# Refining a nanobody against ribonuclease P subunit p14

The starting design is a nanobody whose three binding loops (CDRs) and adjoining framework rest against a largely helical face of ribonuclease P protein subunit p14 from Gadoidei.

Target sequence: MQPAIFERVVVKNSPVYQYMKVSLVLEHVQTKLTAVELKHLITTGLKSLYGEVGAAFPFDLLTFEEDTLTAVLRVYSRGLVRLWSSLTLLGFFQQQRCAFRVLQVSPYLLSLTGNSRDLTLD

Starting nanobody: QVQLQESGGGLVQAGGSLRLSCAASGSTSSIAGMGWYRQAPGKQRELVAVINSRGELQADSVKGRFTISRDNAKNTVYLQMDSLRPEDTAVYYCNAVGPGPGGKDYWGQGTQVTVSS

Co-folded model of the target and the binder:
Amino acid sequence: MQPAIFERVVVKNSPVYQYMKVSLVLEHVQTKLTAVELKHLITTGLKSLYGEVGAAFPFDLLTFEEDTLTAVLRVYSRGLVRLWSSLTLLGFFQQQRCAFRVLQVSPYLLSLTGNSRDLTLD
Amino acid sequence: QVQLQESGGGLVQAGGSLRLSCAASGSTSSIAGMGWYRQAPGKQRELVAVINSRGELQADSVKGRFTISRDNAKNTVYLQMDSLRPEDTAVYYCNAVGPGPGGKDYWGQGTQVTVSS
Repeated sequence: MQPAIFERVVVKNSPVYQYMKVSLVLEHVQTKLTAVELKHLITTGLKSLYGEVGAAFPFDLLTFEEDTLTAVLRVYSRGLVRLWSSLTLLGFFQQQRCAFRVLQVSPYLLSLTGNSRDLTLD
Repeated sequence: QVQLQESGGGLVQAGGSLRLSCAASGSTSSIAGMGWYRQAPGKQRELVAVINSRGELQADSVKGRFTISRDNAKNTVYLQMDSLRPEDTAVYYCNAVGPGPGGKDYWGQGTQVTVSS
């Protein structure tokens, strides 16, 4: 039961990720939003566009800065157009207008921050 | 069901331009967004640009050089590639995603772009 020497045994599932840096703009600038609420909002957008399968769409919230409402998301590369479409079509959070701005997309996480010191969280 | 057909690839010198087209046919009212991906030999497939009814985005590696646009009457998306570089050499794939339960990905067969120095 041995794989054949690494040659191409791993073809089955080598997920290719993309990273997306986004910010959320809210009509009421003093509204606070937690990482859990942000993930729920994104899931709501996916559900709105794709139904209950969209509600289960896999993505990761890797970082979230509550002061700037800026986040880094990770998603399978083939799902990026779907995630991006859901984000750009969202218009409301808790009865107030909102908009996501997708600032960058890259296959490499460190490209999104520009500087590893800026990635250092406490 | 949606079918995607890419065209416009080819060989071009560095600094030159190409325009790719992706025509969608079939159940096109079910398309929520479209994009271009590319895959160079030995590399992972990466996003190049996306477009939907609310806007568009180009990946950082092509910002300022590539422009995505669409013609809704023809269900066709275009990728205008200017200031091409040898590192833009890849197979370019059109992708479409549909709304609704399950959300479907549709892919074209790809078109080769080769940029020579």

CDR2 covers the target's Trp84, Thr88 and Leu89, while CDR3 reaches its Leu49, Arg78 and Arg82. Numbering is sequential along each chain, not by an antibody scheme.

All structures and binding effects here are computed, so however believable, they remain unmeasured. Each candidate is compared with the reference, the best design so far.

## Asp105→Ser

Q: What happens when CDR3's Asp105 becomes a neutral serine?

A: The candidate is predicted to bind worse. Aspartate forms salt bridges with the target's Arg78 and Arg82. The serine version cannot be placed reliably, but the missing charge is a likely cause.

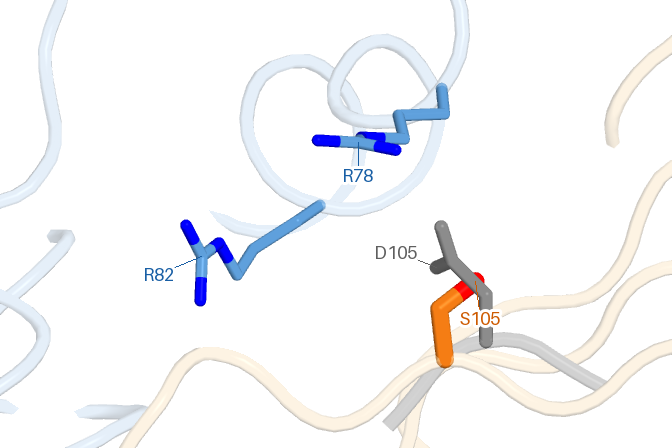
Asp105→Ser beside target Arg78 and Arg82, with the old side chain gray, the new one orange and target residues blue. Throughout, dashed lines are the polar contacts of just the one model drawn; the text counts only contacts that most of the models share.

## Val97→Thr

Q: How does threonine compare with Val97 in CDR3?

A: It brings a predicted loss. Valine lies against target Val81 and Arg82. Threonine has a similar shape, so its hydroxyl may be unwelcome here, though its pose is uncertain.

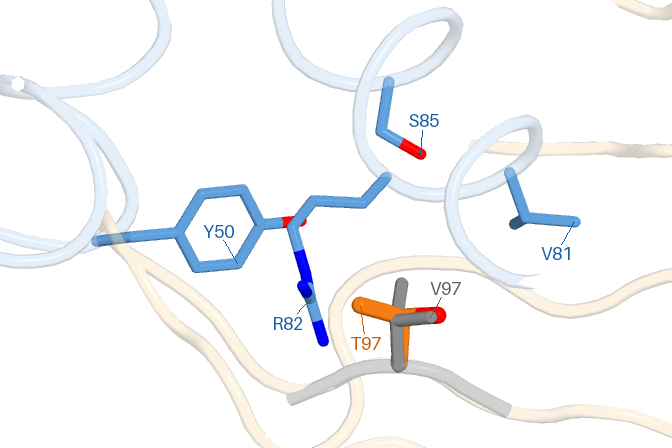
Val97→Thr, overlaid on the reference pose, near target Val81 and Arg82.

## Asn52→Ser

Q: What follows from shortening CDR2's Asn52 to serine?

A: Binding becomes less likely, by the model. Asparagine touches target Trp84 and hydrogen-bonds to Thr88. No dependable pose emerges, but serine may be too short to do the same.

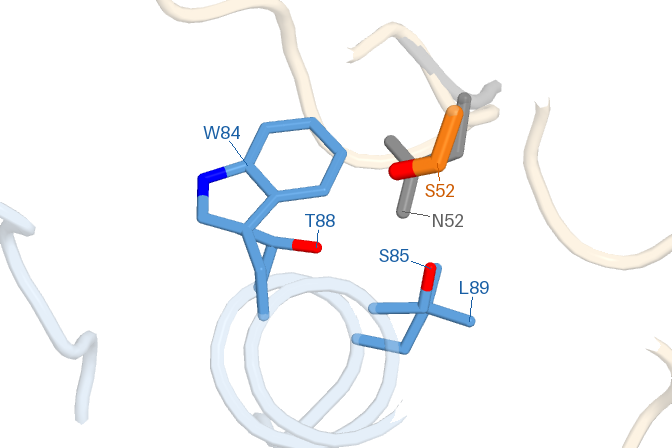
Asn52→Ser, overlaid on the reference pose, near target Trp84 and Thr88.

## Pro99→Val

Q: How does valine fare in place of CDR3's Pro99?

A: The replacement is predicted to be damaging. Proline leans on target Leu49. Valine trades the ring for a branched side chain, and without a trustworthy pose the cause stays open.

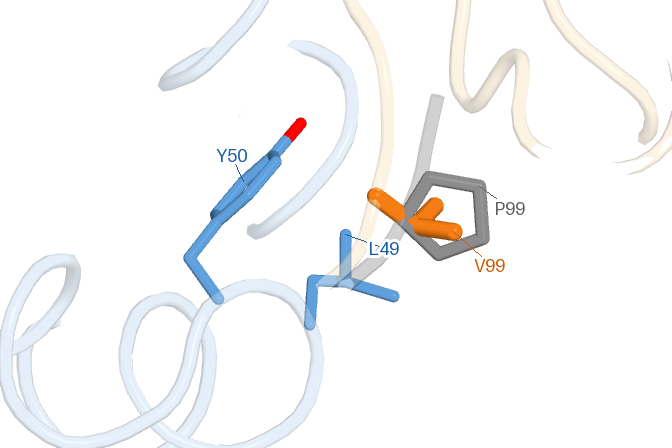
Pro99→Val beside target Leu49 and Tyr50.

## Arg54→Tyr

Q: What if CDR2's Arg54 becomes tyrosine?

A: Predicted binding worsens. Arginine lies along target Thr88 and Leu89. A rigid ring may follow that surface less easily than a flexible chain, although this candidate's placement is unresolved.

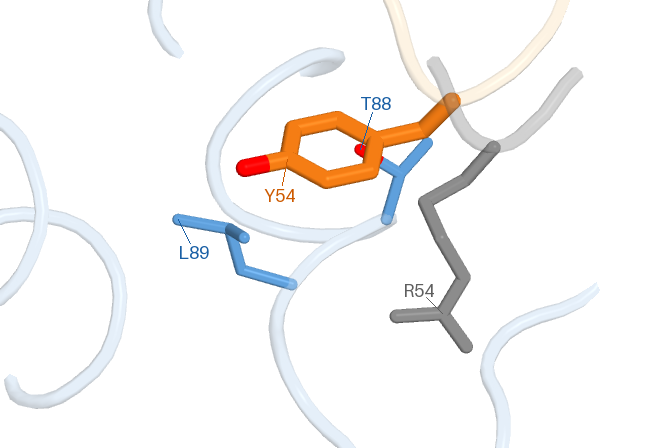
Arg54→Tyr beside target Thr88 and Leu89.

## Ile51→Leu

Q: Does exchanging CDR2's Ile51 for its isomer leucine matter?

A: Yes, the model makes this candidate less likely to bind. Isoleucine only grazes target Trp84, and leucine yields no reliable pose, so the contacts offer no explanation.

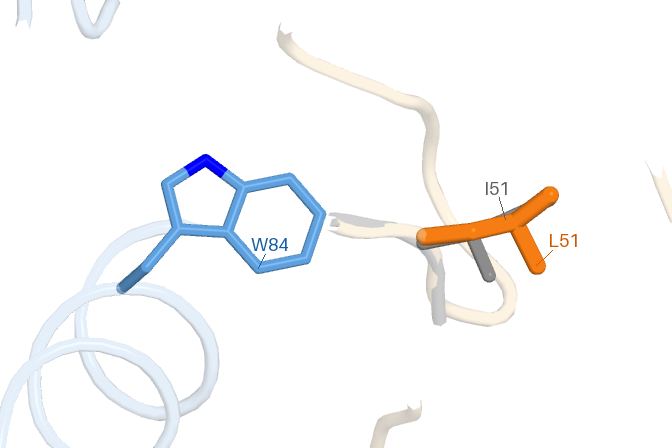
Ile51→Leu near target Trp84.

## Gly33→Val

Q: What comes of putting valine at CDR1's Gly33?

A: The result is a large predicted gain. Glycine hardly reaches target Val81 and Ser85, whereas valine nestles against Val81 and Trp84, probably filling a hydrophobic gap.

Elsewhere, the backbone of binder Gly102 gains a hydrogen bond to target Arg82, while binder Ala32 and Tyr37 let go of target Leu49 and Ser77, respectively. This candidate becomes the reference.

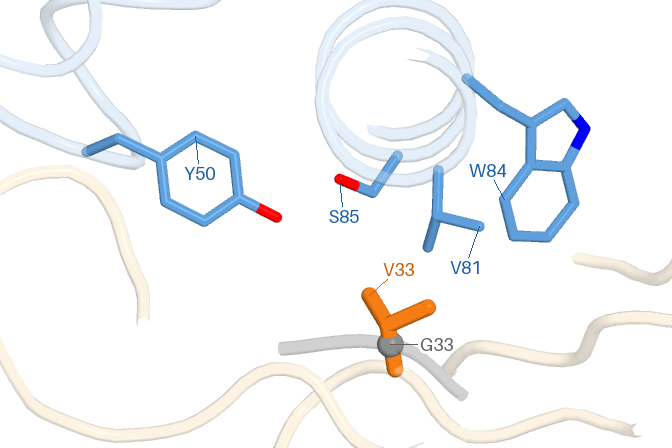
Gly33→Val among target Tyr50, Val81, Trp84 and Ser85.

## Arg54→Trp and Glu56→Thr

Q: How do tryptophan at 54 and threonine at 56 fare together in CDR2?

A: The pair is predicted to be damaging. Tryptophan meets target Thr88 and Leu89 as arginine does, and position 56 still just brushes Trp84. Binder Pro101 loses touch with target Val53. Neither replacement can be singled out, though the earlier tyrosine also argues against a ring at 54.

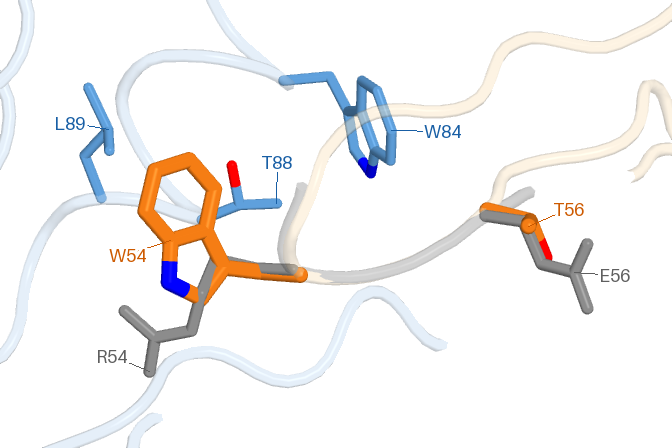
Arg54→Trp and Glu56→Thr near target Trp84, Thr88 and Leu89.

## Pro99→Ala

Q: How does alanine fare in place of CDR3's Pro99?

A: The candidate is predicted to bind far better. In the current reference, proline has no consistent target contact. Alanine lightly brushes target Leu49 and Tyr50, and binder Ala32 regains Leu49, although binder Pro101 leaves target Val53.

Removing proline's backbone constraint may help the loop settle. Valine also removed it, but is bulkier and was tried before Val33 was present. Ala99 is carried forward with Val33.

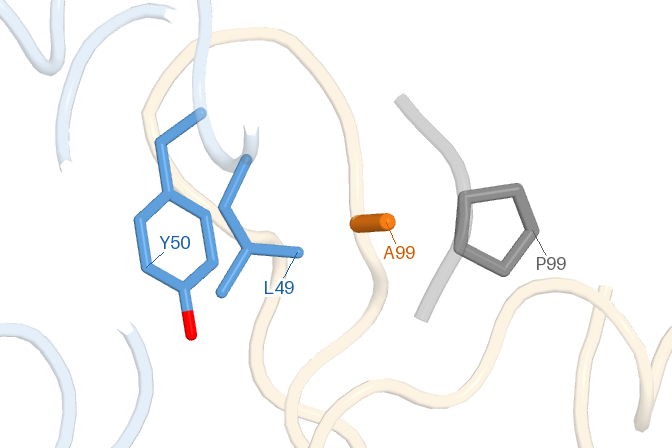
Pro99→Ala near target Leu49 and Tyr50, with the old binder overlaid on the new pose.

## Val33→Ile

Q: What does enlarging CDR1's Val33 to isoleucine do?

A: It gives a predicted loss. Valine now contacts target Val81, Trp84 and Ser85. Isoleucine gives up Trp84, and binder Ala32 parts from target Leu49. Despite new contacts elsewhere, the extra carbon seems to disturb a close fit.

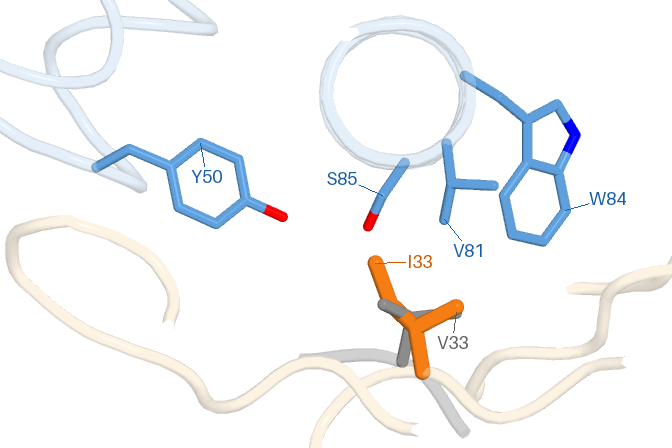
Val33→Ile among target Tyr50, Val81, Trp84 and Ser85.

## Val33→Ile and Arg54→Lys

Q: What if isoleucine at 33 comes with lysine at CDR2's position 54?

A: This candidate is less likely to bind, by the model. Isoleucine again misses target Trp84, while lysine touches Leu89 where arginine touched Thr88. Since isoleucine alone was unfavorable, it could account for the result.

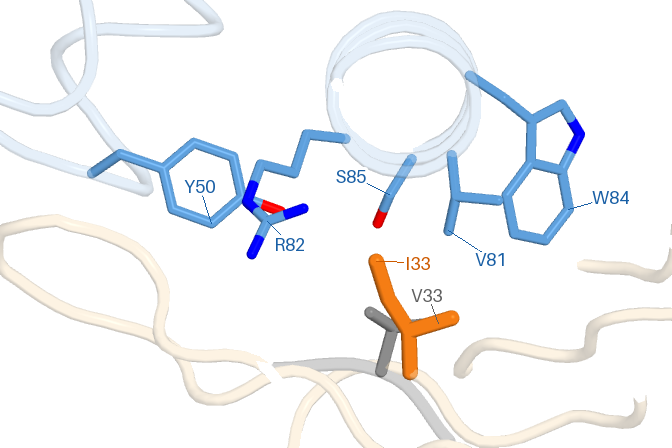
Val33→Ile in the paired candidate, near target Val81, Arg82, Trp84 and Ser85.

## Asn52→Glu and Glu56→Gly

Q: What is the effect of glutamate at 52 with glycine at 56 in CDR2?

A: Binding is predicted to be far worse. In the reference, Asn52 meets target Trp84 and hydrogen-bonds to Thr88, while Glu56 skims Trp84. The candidate has no credible pose. A partly buried charge at 52 or a loop loosened by glycine could each contribute.

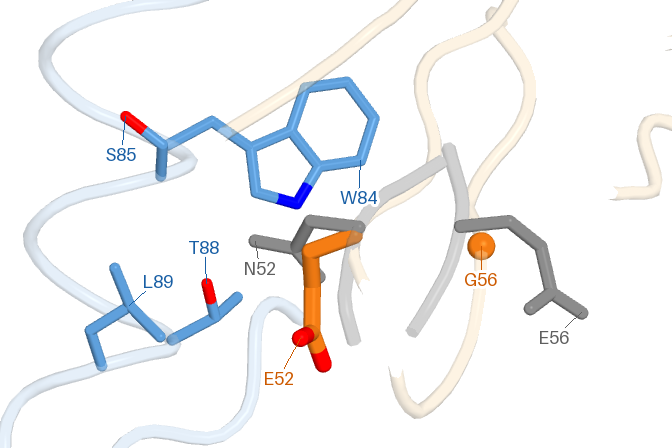
Asn52→Glu and Glu56→Gly near target Trp84, Ser85, Thr88 and Leu89.

## Ala99→Thr

Q: How does threonine compare with Ala99 in CDR3?

A: It is predicted to be tolerated, with essentially no change. Threonine sits more fully against target Leu49, but binder Ala32 loses that same residue, so the effects may cancel. The reference keeps alanine.

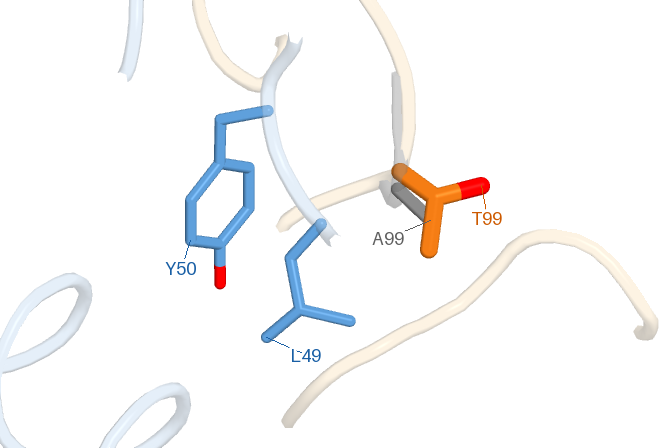
Ala99→Thr beside target Leu49 and Tyr50.

## Gly55→Ala and Lys104→Pro

Q: What happens with alanine at CDR2's position 55 and proline at CDR3's position 104?

A: Together they are predicted to be advantageous. Glycine scarcely reaches target Trp84, whereas alanine's methyl group rests on Trp84 and Thr88. Proline, like lysine, only skims target Arg82, which gains contact with binder Val97 but loses its hydrogen bond to binder Gly102.

Added packing or stiffer loops could be responsible, and neither replacement is tested alone. Both join the reference.

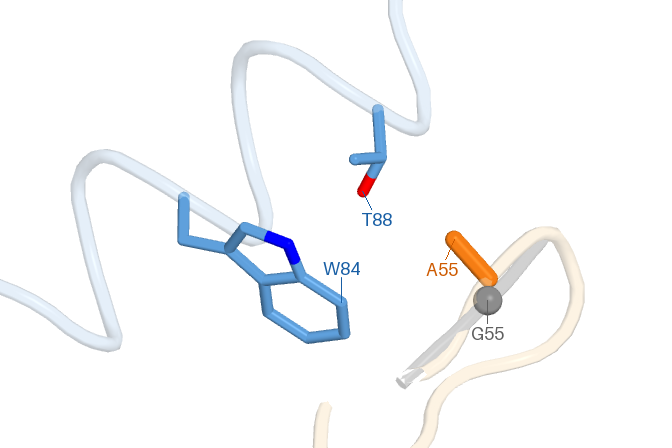
Gly55→Ala beside target Trp84 and Thr88.

## Arg54→Lys

Q: What does lysine do by itself at CDR2's Arg54?

A: Predicted binding is about unchanged. Both side chains lie against target Thr88 and Leu89, suggesting that either long, flexible, positive residue serves. Arginine stays.

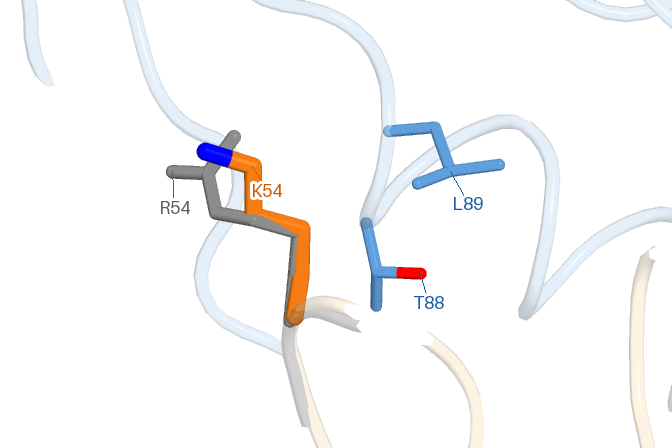
Arg54→Lys beside target Thr88 and Leu89.

## Leu57→Val and Gly98→Ser

Q: How do valine at CDR2's position 57 and serine at CDR3's position 98 fare?

A: They produce a large predicted loss. Position 57 still meets target Trp84 and Val105, and position 98 still grazes Tyr50, so the contacts explain little. Valine might fit less snugly, or CDR3 might need glycine's backbone freedom.

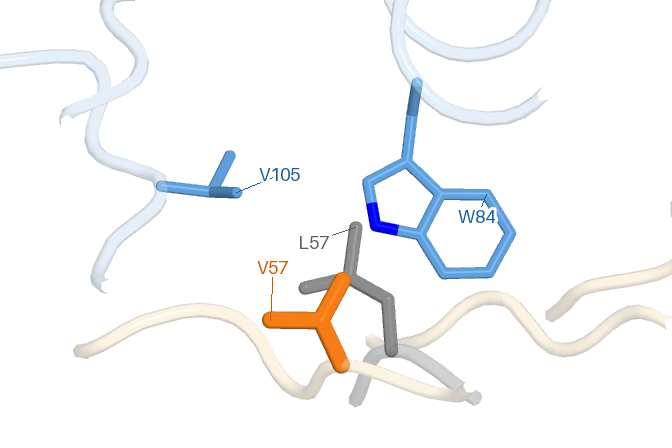
Leu57→Val beside target Trp84 and Val105.

## The resulting design

The best design overall carries Gly33→Val, Gly55→Ala, Pro99→Ala and Lys104→Pro. It is predicted to bind far better than the start, with a confidently modelled interface.

Final nanobody: QVQLQESGGGLVQAGGSLRLSCAASGSTSSIAVMGWYRQAPGKQRELVAVINSRAELQADSVKGRFTISRDNAKNTVYLQMDSLRPEDTAVYYCNAVGAGPGGPDYWGQGTQVTVSS

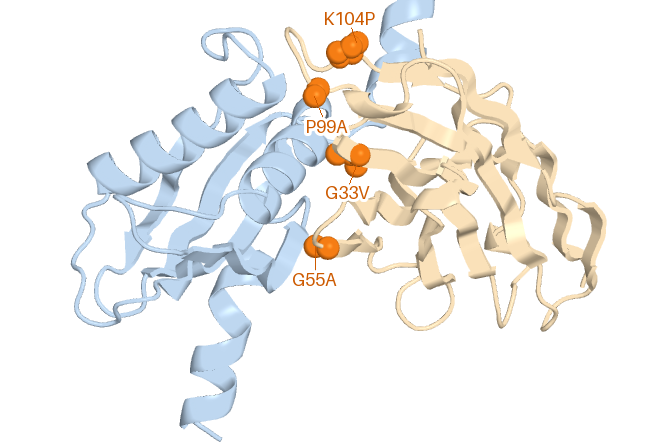
The final complex, with the target pale blue, the binder pale orange and side chains that differ from the start as orange spheres.

## What this target wants from a binder

The predictions favor closely fitted nonpolar side chains around target Tyr50, Val81 and Trp84, supplied by binder Val33, Leu47, Val50, Leu57 and Val97. They also favor Asn52 for its hydrogen bond to target Thr88, Asp105 for its salt bridge to target Arg82, and arginine or lysine at binder position 54.

CDR3 holds target Leu49, Tyr50 and Arg82 through the backbones of Gly100, Gly102 and Gly103. In the model it does best with alanine or threonine at 99, and Pro104 helps as a pair with Ala55.

The predictions discourage glycine or isoleucine at binder position 33, aromatic rings at 54, serine at 52 or 105, and the pairs Glu52 with Gly56 and Val57 with Ser98. Even conservative replacements such as Ile51→Leu and Val97→Thr carry a predicted cost.